Scientist: A glutamate on a helix near the C-terminus, with an aspartate beside it, marks this site on a bacterial cupin domain-containing protein.

The target is: MESFVVKRNACSHHEIFPGVHIYTAAGEAMMLSLVEFDPGAVVESHSHPHEQVGLLLEGELTFTIGDHQETVQPGDMWRIPGGVVHSAVAGDQPVKALDVFHPIREDYL

The starting antibody Fv is: VH: QVQLVQSGAEVKKPGASVKVSCKASGYTLTYRYFHWVRQAPGQGLEYMGWIKFSRGTTNYAQKFQGRVTMTRDTSISTVYMEVRRLRSDDTAVYYCATRQLEDLVWGQGTLVTVSS VL: DIVMTQSPSSLSASVGDRVTITCRASQNVGENLHWYQHEPGKAPKLLIYANTKLYGGVTSRFSGSGSGTDFTLTISTLQPEDFATYYCLQYGPYDITFGGGTKVDIK

Structure prediction before any mutation:
């Protein structure tokens, strides 16, 4: 049986784009992804069938979601329906964000 | 890296069942999905469904609902796919697969021949 | 349910030819479209992921293009090792959808 608490150093780690690091932990239906951006790092335009909601923890992040572009501040949240194309650009300081996926992203395990 | 090794080829008669195994090694398997895909002679790839390793939750493609059962044994890191009430058109190479980053890691395939 | 339709189902070509293969999705899949090469007796091999990205170790003769619902795999200069069947595929949240395949044969 897997432990109920996933320590930071036990998370799966991936560099999904240059300067964009994720640390993930999955349950049966949902996945947490803690995202760390180097200053100016870019999540290139992409899509996935998973619903994605999230929260900005630190720094400043500019999202493009479909045709909509908006800069978010710590405490702001997002909801991206499955299949919607999106991208993000970090500001000039490090960024931390938390994403939740449903269902789990098996490519992020 | 994940490696998938499947059980050997089988010859079955119509009406019988076949159970193919797929042993996984490498990464932590708990929340991974294991997909089953088959290819009949002269045809394309056909998706059959998946099983999650953690609790054995399954999802079957509509065509196979009611005839296919997928199970797993966590103690030996193995998933199974069973097709019941075999017909001659179930003759195919059966593959297990799991995602690793951008790719699917595939087993070597298991030929199941259904003949009278 | 998403249906992936490949064209043509087969083609004959010579070494040195430019080959194009198309894949049409019944719904917008964004960049969630991937290309695999399959030789009989071997496991499928990833060529292009996320529509346009060349998988590591794959020759740059292969390229992907298109968007949304209409996608193309191009082989710029066909080589003897490229005679195989090619599949487009996309990952759903609960399944994988394959195109019907395109067999590339020697002319």
């Amino acid at each position: 049986m897997e432990s109920f608490v996933v320590k930071r150093n036990a998370c799966s780690h991936h560099e999904i784009f240059p300067g964009v690091h994720i640390y993930t932990a999955a349950g049966e239906a949902m996945m947490l992804s803690l995202v760390e951006f180097d200053p100016g790092a870019v999540v290139e335009s992409h899509s996935h069938p998973h619903e994605q909601v999230g929260l900005l923890l630190e720094g400043e992040l500019t999202f493009t979601i479909g045709d909509h572009q908006e800069t978010v501040q710590p405490g702001d949240m997002w909801r991206i329906p499955g299949g919607v194309v999106h991208s993000a650009v970090a500001g000039d300081q490090p960024v931390k964000a938390l994403d939740v996926f449903h269902p789990i992203r098996e490519d992020y395990l | 890296q994940v490696q998938l090794v499947q059980s050997g080829a089988e010859v079955k008669k119509p009406g019988a069942s076949v159970k193919v195994s797929c042993k996984a090694s490498g990464y932590t398997l708990t929340y991974r999905y294991f997909h089953w895909v088959r290819q009949a002679p002269g045809q394309g790839l056909e998706y059959m469904g998946w099983i999650k390793f953690s609790r054995g939750t399954t999802n079957y493609a509509q065509k196979f609902q009611g005839r296919v059962t997928m199970t797993r044994d966590t103690s030996i890191s193995t998933v199974y796919m069973e097709v019941r009430r075999l017909r001659s058109d179930d003759t195919a190479v059966y593959y297990c697969a799991t995602r690793q980053l951008e790719d699917l890691v595939w087993g070597q395939g298991t030929l199941v021949t259904v003949s009278s | 349910d998403i249906v992936m339709t490949q064209s043509p189902s087969s083609l004959s070509a010579s070494v040195g030819d430019r080959v194009t293969i198309t894949c049409r999705a019944s719904q917008n899949v964004g960049e969630n479209l991937h290309w695999y090469q399959h030789e009989p007796g071997k496991a499928p091999k990833l060529l292009i992921y996320a529509n346009t990205k060349l998988y590591g170790g794959v020759t740059s003769r292969f390229s992907g293009s298109g968007s949304g619902t209409d996608f193309t795999l191009t082989i710029s200069t066909l080589q003897p090792e490229d005679f195989a069947t090619y599949y487009c595929l996309q990952y759903g949240p609960y399944d994988i959808t394959f195109g019907g395949g395109t067999k590339v044969d020697i002319k």

Colleague: That glutamate is Glu106. Target residues go unprefixed, H: and L: mark the binder's heavy and light chains, and numbering is sequential along each chain. None of these binders has been made or assayed, so structures and outcomes alike are predictions.

Scientist: What does H:Y31G do in CDR-H1?

Colleague: Predicted binding is reduced. H:Tyr31 rests against Ala26, Gly27 and Glu28, and with glycine the Fv has no reliable placement. Losing the side chain probably removes packing and loosens the loop. The starting design remains the incumbent, our best so far.

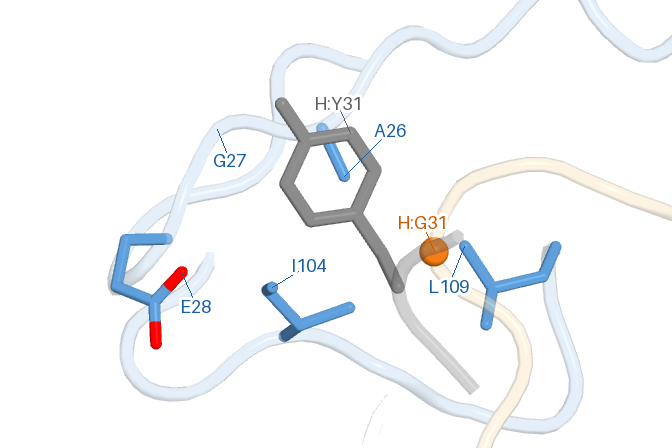
H:Y31G near Ala26, Gly27 and Glu28, with the old side chain gray, the new one orange and target residues blue. Only one of the repeated predictions is pictured each time, with dashes for its possible hydrogen bonds; the text counts only contacts that most of the models share.

Scientist: And H:R55F/L:P93E?

Colleague: That candidate scores far below the incumbent, and its pose is uncertain. H:Arg55 in CDR-H2 lies against Glu28, and L:Pro93 in CDR-L3 against Pro49 and Pro103. Removing positive charge near a glutamate could hurt, as could putting an acid against nonpolar rings.

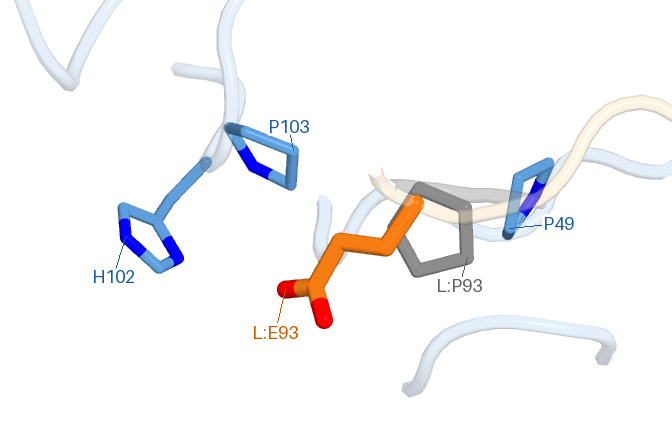
L:P93E beside Pro49, His102 and Pro103.

Scientist: How about L:E31L in CDR-L1?

Colleague: It is predicted to bind better and becomes the incumbent. L:Glu31 offers a backbone hydrogen bond to Ser47. Leucine keeps that and adds packing against Ser45, His46 and Val85, suggesting this patch suits a hydrophobic side chain better than a carboxylate.

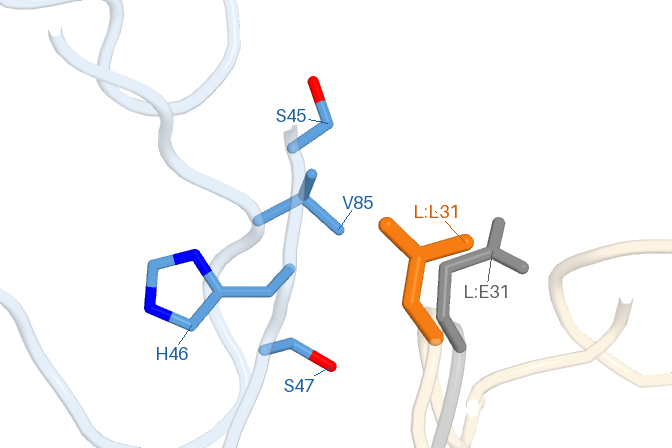
L:E31L with Ser45, His46, Ser47 and Val85.

Scientist: What happens next door with L:N32Y?

Colleague: A large predicted loss. L:Asn32 only grazes Ser47 and Pro49, and the tyrosine candidate finds no dependable pose. The ring may be too bulky here, though such light contacts don't establish that.

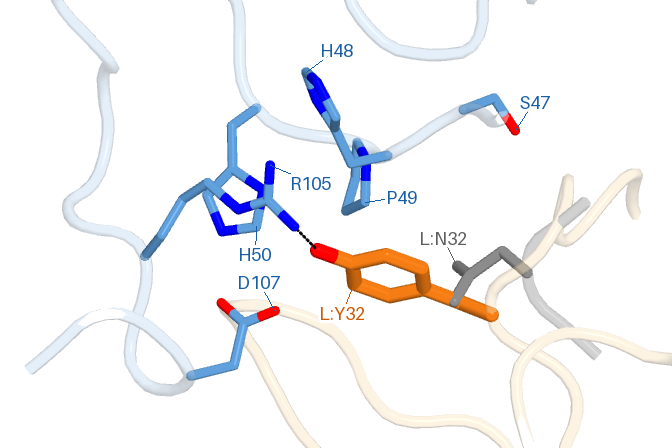
L:N32Y near Ser47, His48, Pro49 and His50.

Scientist: And L:L31A/L:Y91M?

Colleague: Predicted binding is sharply reduced, with no trustworthy pose. Alanine is probably too short to reproduce leucine's packing on Ser45, His46 and Val85. L:Tyr91 in CDR-L3 merely brushes Pro49, but its ring might support the loop, so either swap could be responsible.

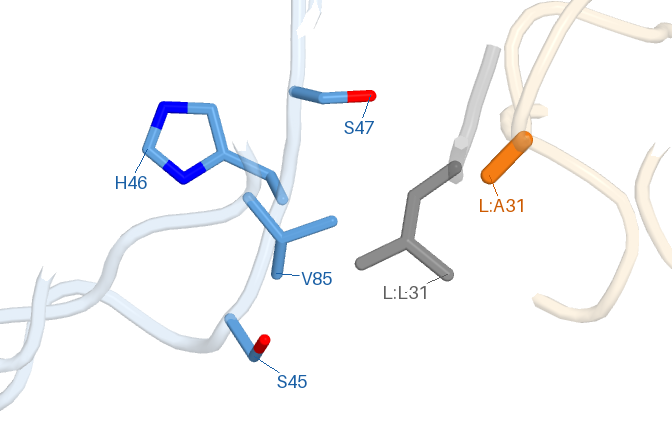
L:L31A beside Ser45, His46 and Val85.

Scientist: What comes of H:Y33R/L:K53L?

Colleague: A predicted gain, and both swaps carry forward. H:Tyr33 in CDR-H1 packs against Ile104 and Glu106, whereas arginine concentrates on Glu106 with packing, a salt bridge and a backbone hydrogen bond. Meanwhile H:His35 loses its hydrogen bond to Glu106. In CDR-L2, L:Leu53 trades lysine's salt bridge with Glu44 for packing against Phe17 and Glu44. Either the new charge pair or the nonpolar contact could explain the gain.

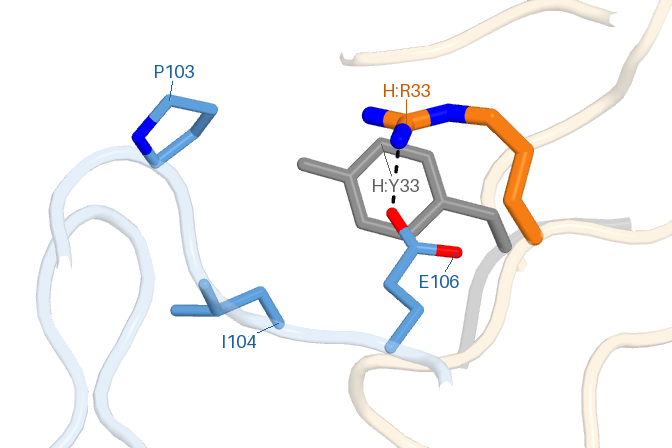
H:Y33R with Pro103, Ile104 and Glu106.

Scientist: How does H:Y31R/L:V29I fare?

Colleague: It scores above the incumbent and replaces it. H:Tyr31 by now touches Ala26, Gly27, Glu28, Ile104 and Leu109. Arginine keeps that packing except at Glu28, forms a salt bridge with Glu2, and hydrogen-bonds to the backbone of Ala26 and Gly27. In CDR-L1, L:Ile29 retains valine's backbone bond to Ser47. The contacts hint at arginine's long stem and charged tip, but neither swap is isolated.

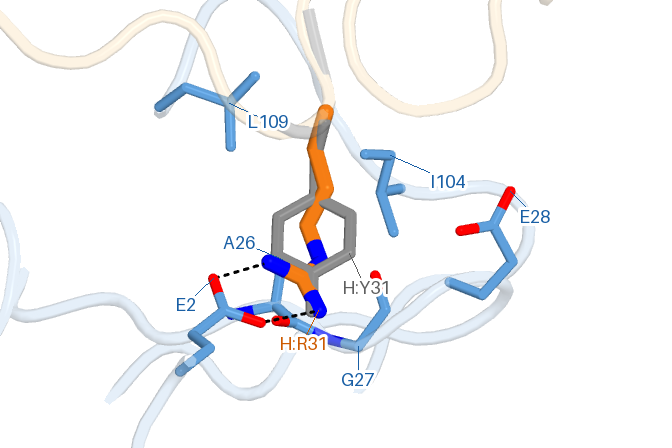
H:Y31R among Glu2, Ala26, Gly27, Ile104 and Leu109.

Scientist: What about H:R99N/L:L53V?

Colleague: It is much less likely to bind, by the model, and its placement is unresolved. H:Arg99 in CDR-H3 lies against Asp107 and forms a salt bridge that neutral asparagine cannot. Valine may also fall short of Glu44, which L:Leu53 touches.

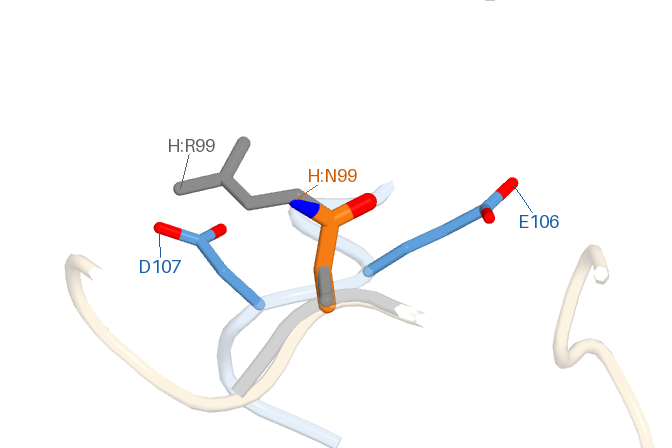
H:R99N beside Glu106 and Asp107.

Scientist: And L:L31Y/L:P93L?

Colleague: This pair scores far below the incumbent, without a convincing pose. Tyrosine may crowd the place L:Leu31 occupies against Ser45, His46 and Val85. Replacing L:Pro93 removes a rigid ring that meets Pro49 and Pro103 and may shape its own loop.

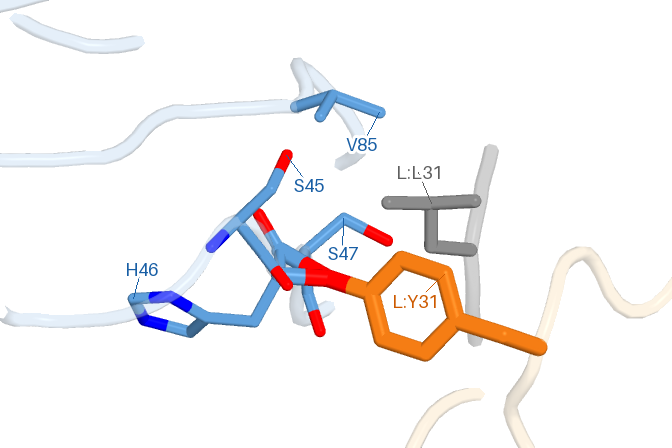
L:L31Y near Ser45, His46 and Val85.

Scientist: What does H:R32P/H:R55S give?

Colleague: A large predicted loss, with no settled pose. H:Arg32 in CDR-H1 rests on Leu109 and hydrogen-bonds to its backbone. Proline cannot donate that bond and may distort the loop. H:Arg55 now only skims Glu28, although its charge could still matter.

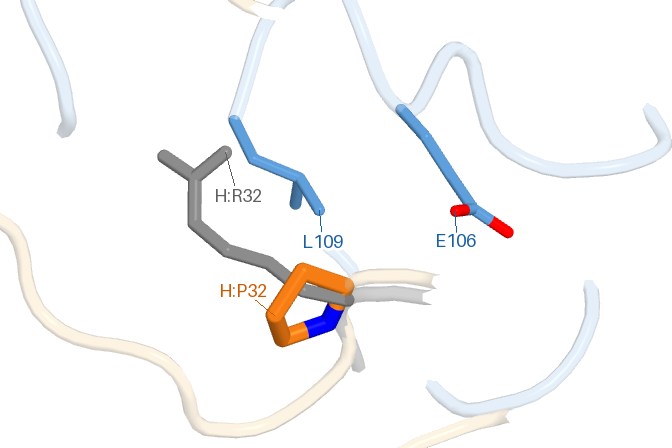
H:R32P laid onto the earlier design's pose, near Glu106 and Leu109.

Scientist: And H:T57N in CDR-H2?

Colleague: Predicted binding is essentially unchanged, so the incumbent stays. Neither threonine nor asparagine makes lasting contact with the target, which probably explains the indifference.

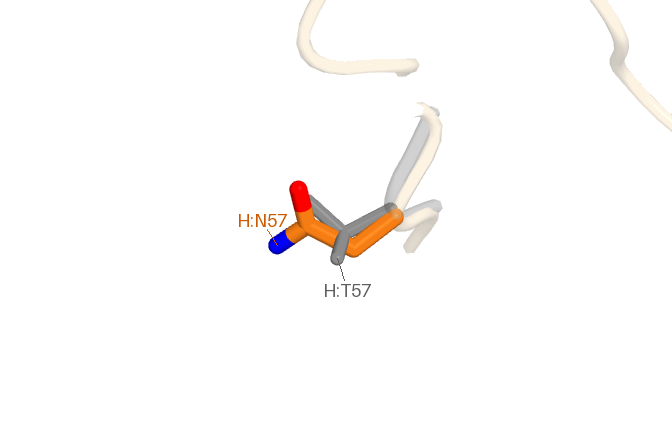
H:T57N, with no target residue close enough to draw.

Scientist: How does H:R31K compare?

Colleague: It scores about level, and arginine stays. Lysine keeps the Glu2 salt bridge and the packing against Ala26, Gly27, Ile104 and Leu109. It loses the hydrogen bonds to the target's backbone but adds a salt bridge with Glu28. Either long, positive side chain seems to serve.

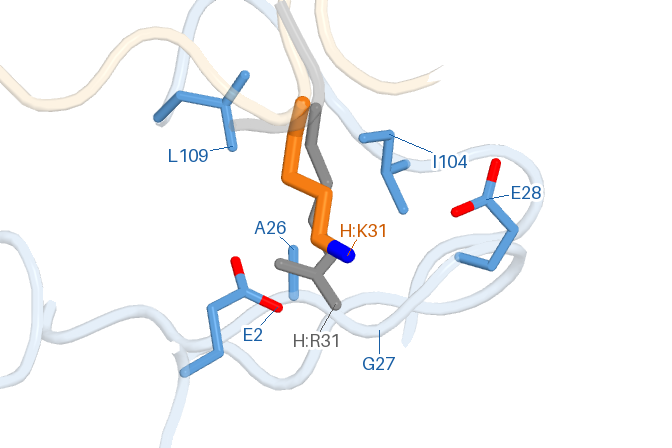
H:R31K with Glu2, Ala26, Gly27 and Glu28.

Scientist: What about L:I29V/L:G30Q?

Colleague: It is predicted to bind far worse and cannot be placed with confidence. L:Ile29 bonds to Ser47 through its backbone, as valine does in earlier designs, so suspicion leans toward glutamine, without proof. L:Gly30 lightly touches Ser47, Gly83 and Val85, where a side chain might crowd the target or reshape the loop.

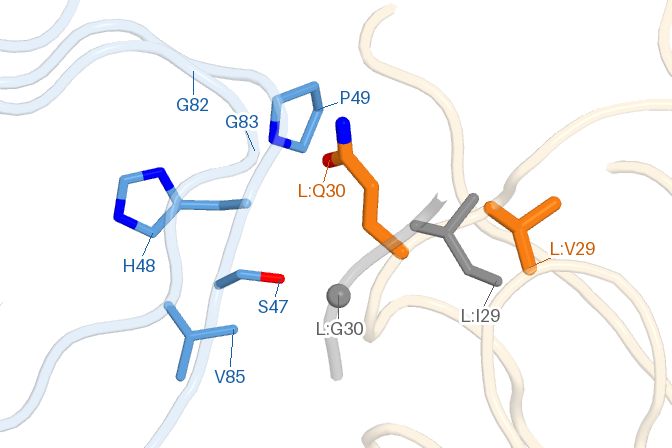
L:I29V/L:G30Q near Ser47, Gly83 and Val85.

Scientist: And H:R99Y/L:Y91V?

Colleague: Predicted binding is greatly reduced, and the pose is doubtful. Tyrosine, like asparagine, cannot replace H:Arg99's salt bridge with Asp107. Valine removes the L:Tyr91 ring near Pro49, so the cause remains ambiguous.

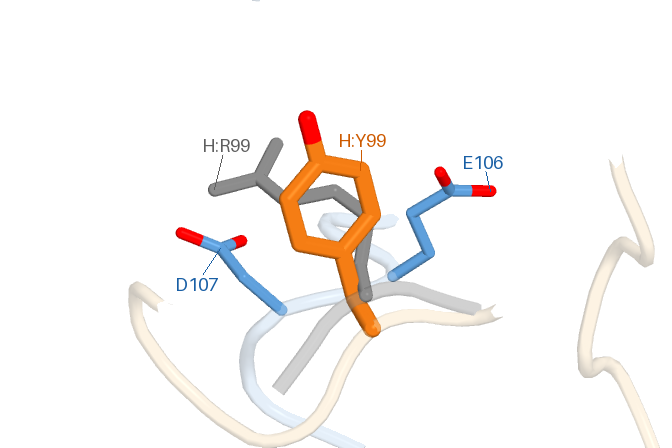
H:R99Y beside Glu106 and Asp107.

Scientist: What follows from H:L101I/L:A50I?

Colleague: About the same predicted binding, so neither swap is kept. In CDR-H3, H:Ile101 preserves leucine's packing on His14 and Tyr108 and its backbone-to-backbone bond with Asp107, and also packs against Asp107. L:Ala50 in CDR-L2 grazes Ser45 and His46, while isoleucine settles against His46. H:Arg99 gains contact with Glu106. The extra contacts bring no evident benefit.

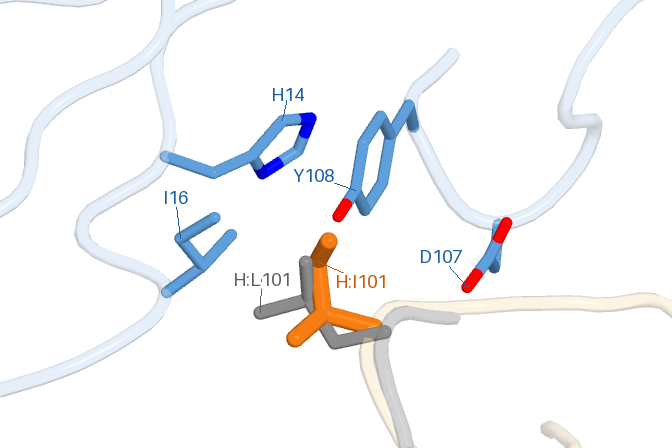
H:L101I with His14, Ile16, Asp107 and Tyr108.

Scientist: And H:K52R/H:L101P?

Colleague: It scores far below the incumbent. In CDR-H2, H:Arg52 keeps lysine's salt bridge with Glu28 and adds packing there. H:Pro101 touches His14 and Asp107 but loses the Tyr108 contact and the backbone bond to Asp107. Proline lacks an amide hydrogen and restricts the backbone, making it the likelier cause, though the swaps aren't separated.

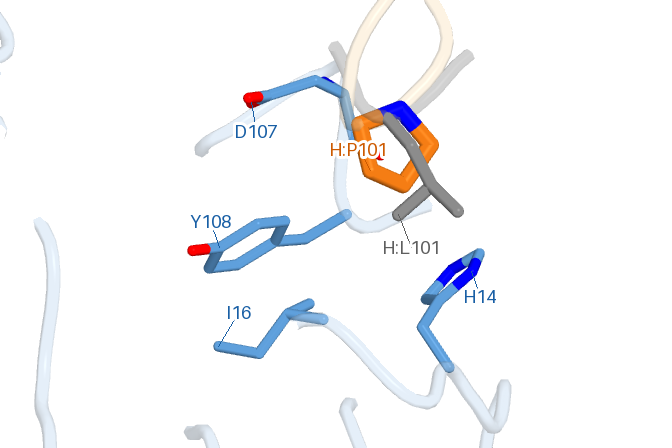
H:L101P near His14, Asp107 and Tyr108.

Scientist: Which design is best overall?

Colleague: The one carrying H:Y31R/H:Y33R/L:V29I/L:E31L/L:K53L. It is predicted to bind far better than the start, with a confidently modelled interface.

Its sequence is: VH: QVQLVQSGAEVKKPGASVKVSCKASGYTLTRRRFHWVRQAPGQGLEYMGWIKFSRGTTNYAQKFQGRVTMTRDTSISTVYMEVRRLRSDDTAVYYCATRQLEDLVWGQGTLVTVSS VL: DIVMTQSPSSLSASVGDRVTITCRASQNIGLNLHWYQHEPGKAPKLLIYANTLLYGGVTSRFSGSGSGTDFTLTISTLQPEDFATYYCLQYGPYDITFGGGTKVDIK

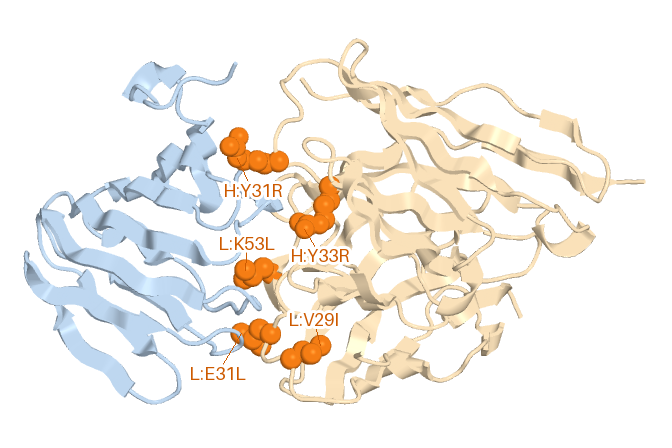
The final complex, with the target pale blue, the binder pale orange and side chains that differ from the start as orange spheres.

Scientist: So what does this target want from a binder?

Colleague: The predictions favor long, positive heavy-chain side chains facing its acids: H:Arg31 or lysine at Glu2, H:Arg33 at Glu106, H:Lys52 at Glu28 and H:Arg99 at Asp107, with H:Arg32 holding Leu109. They also favor medium-sized hydrophobic residues: H:Leu101 or isoleucine against His14 and Tyr108, and L:Leu31 against Ser45, His46 and Val85, the only gain traced to a single swap. The CDR-L1 backbone bonds to Ser47, L:Leu53 meets Glu44, and L:Pro93 and L:Tyr94 cover Pro103.

They disfavor glycine in place of H:Arg31's predecessor tyrosine, and tyrosine in place of L:Asn32. Paired swaps suggest, less firmly, avoiding proline at H:32 or H:101, enlargement of L:Gly30, replacement of L:Tyr91 or L:Pro93, and loss of H:Arg99's charge.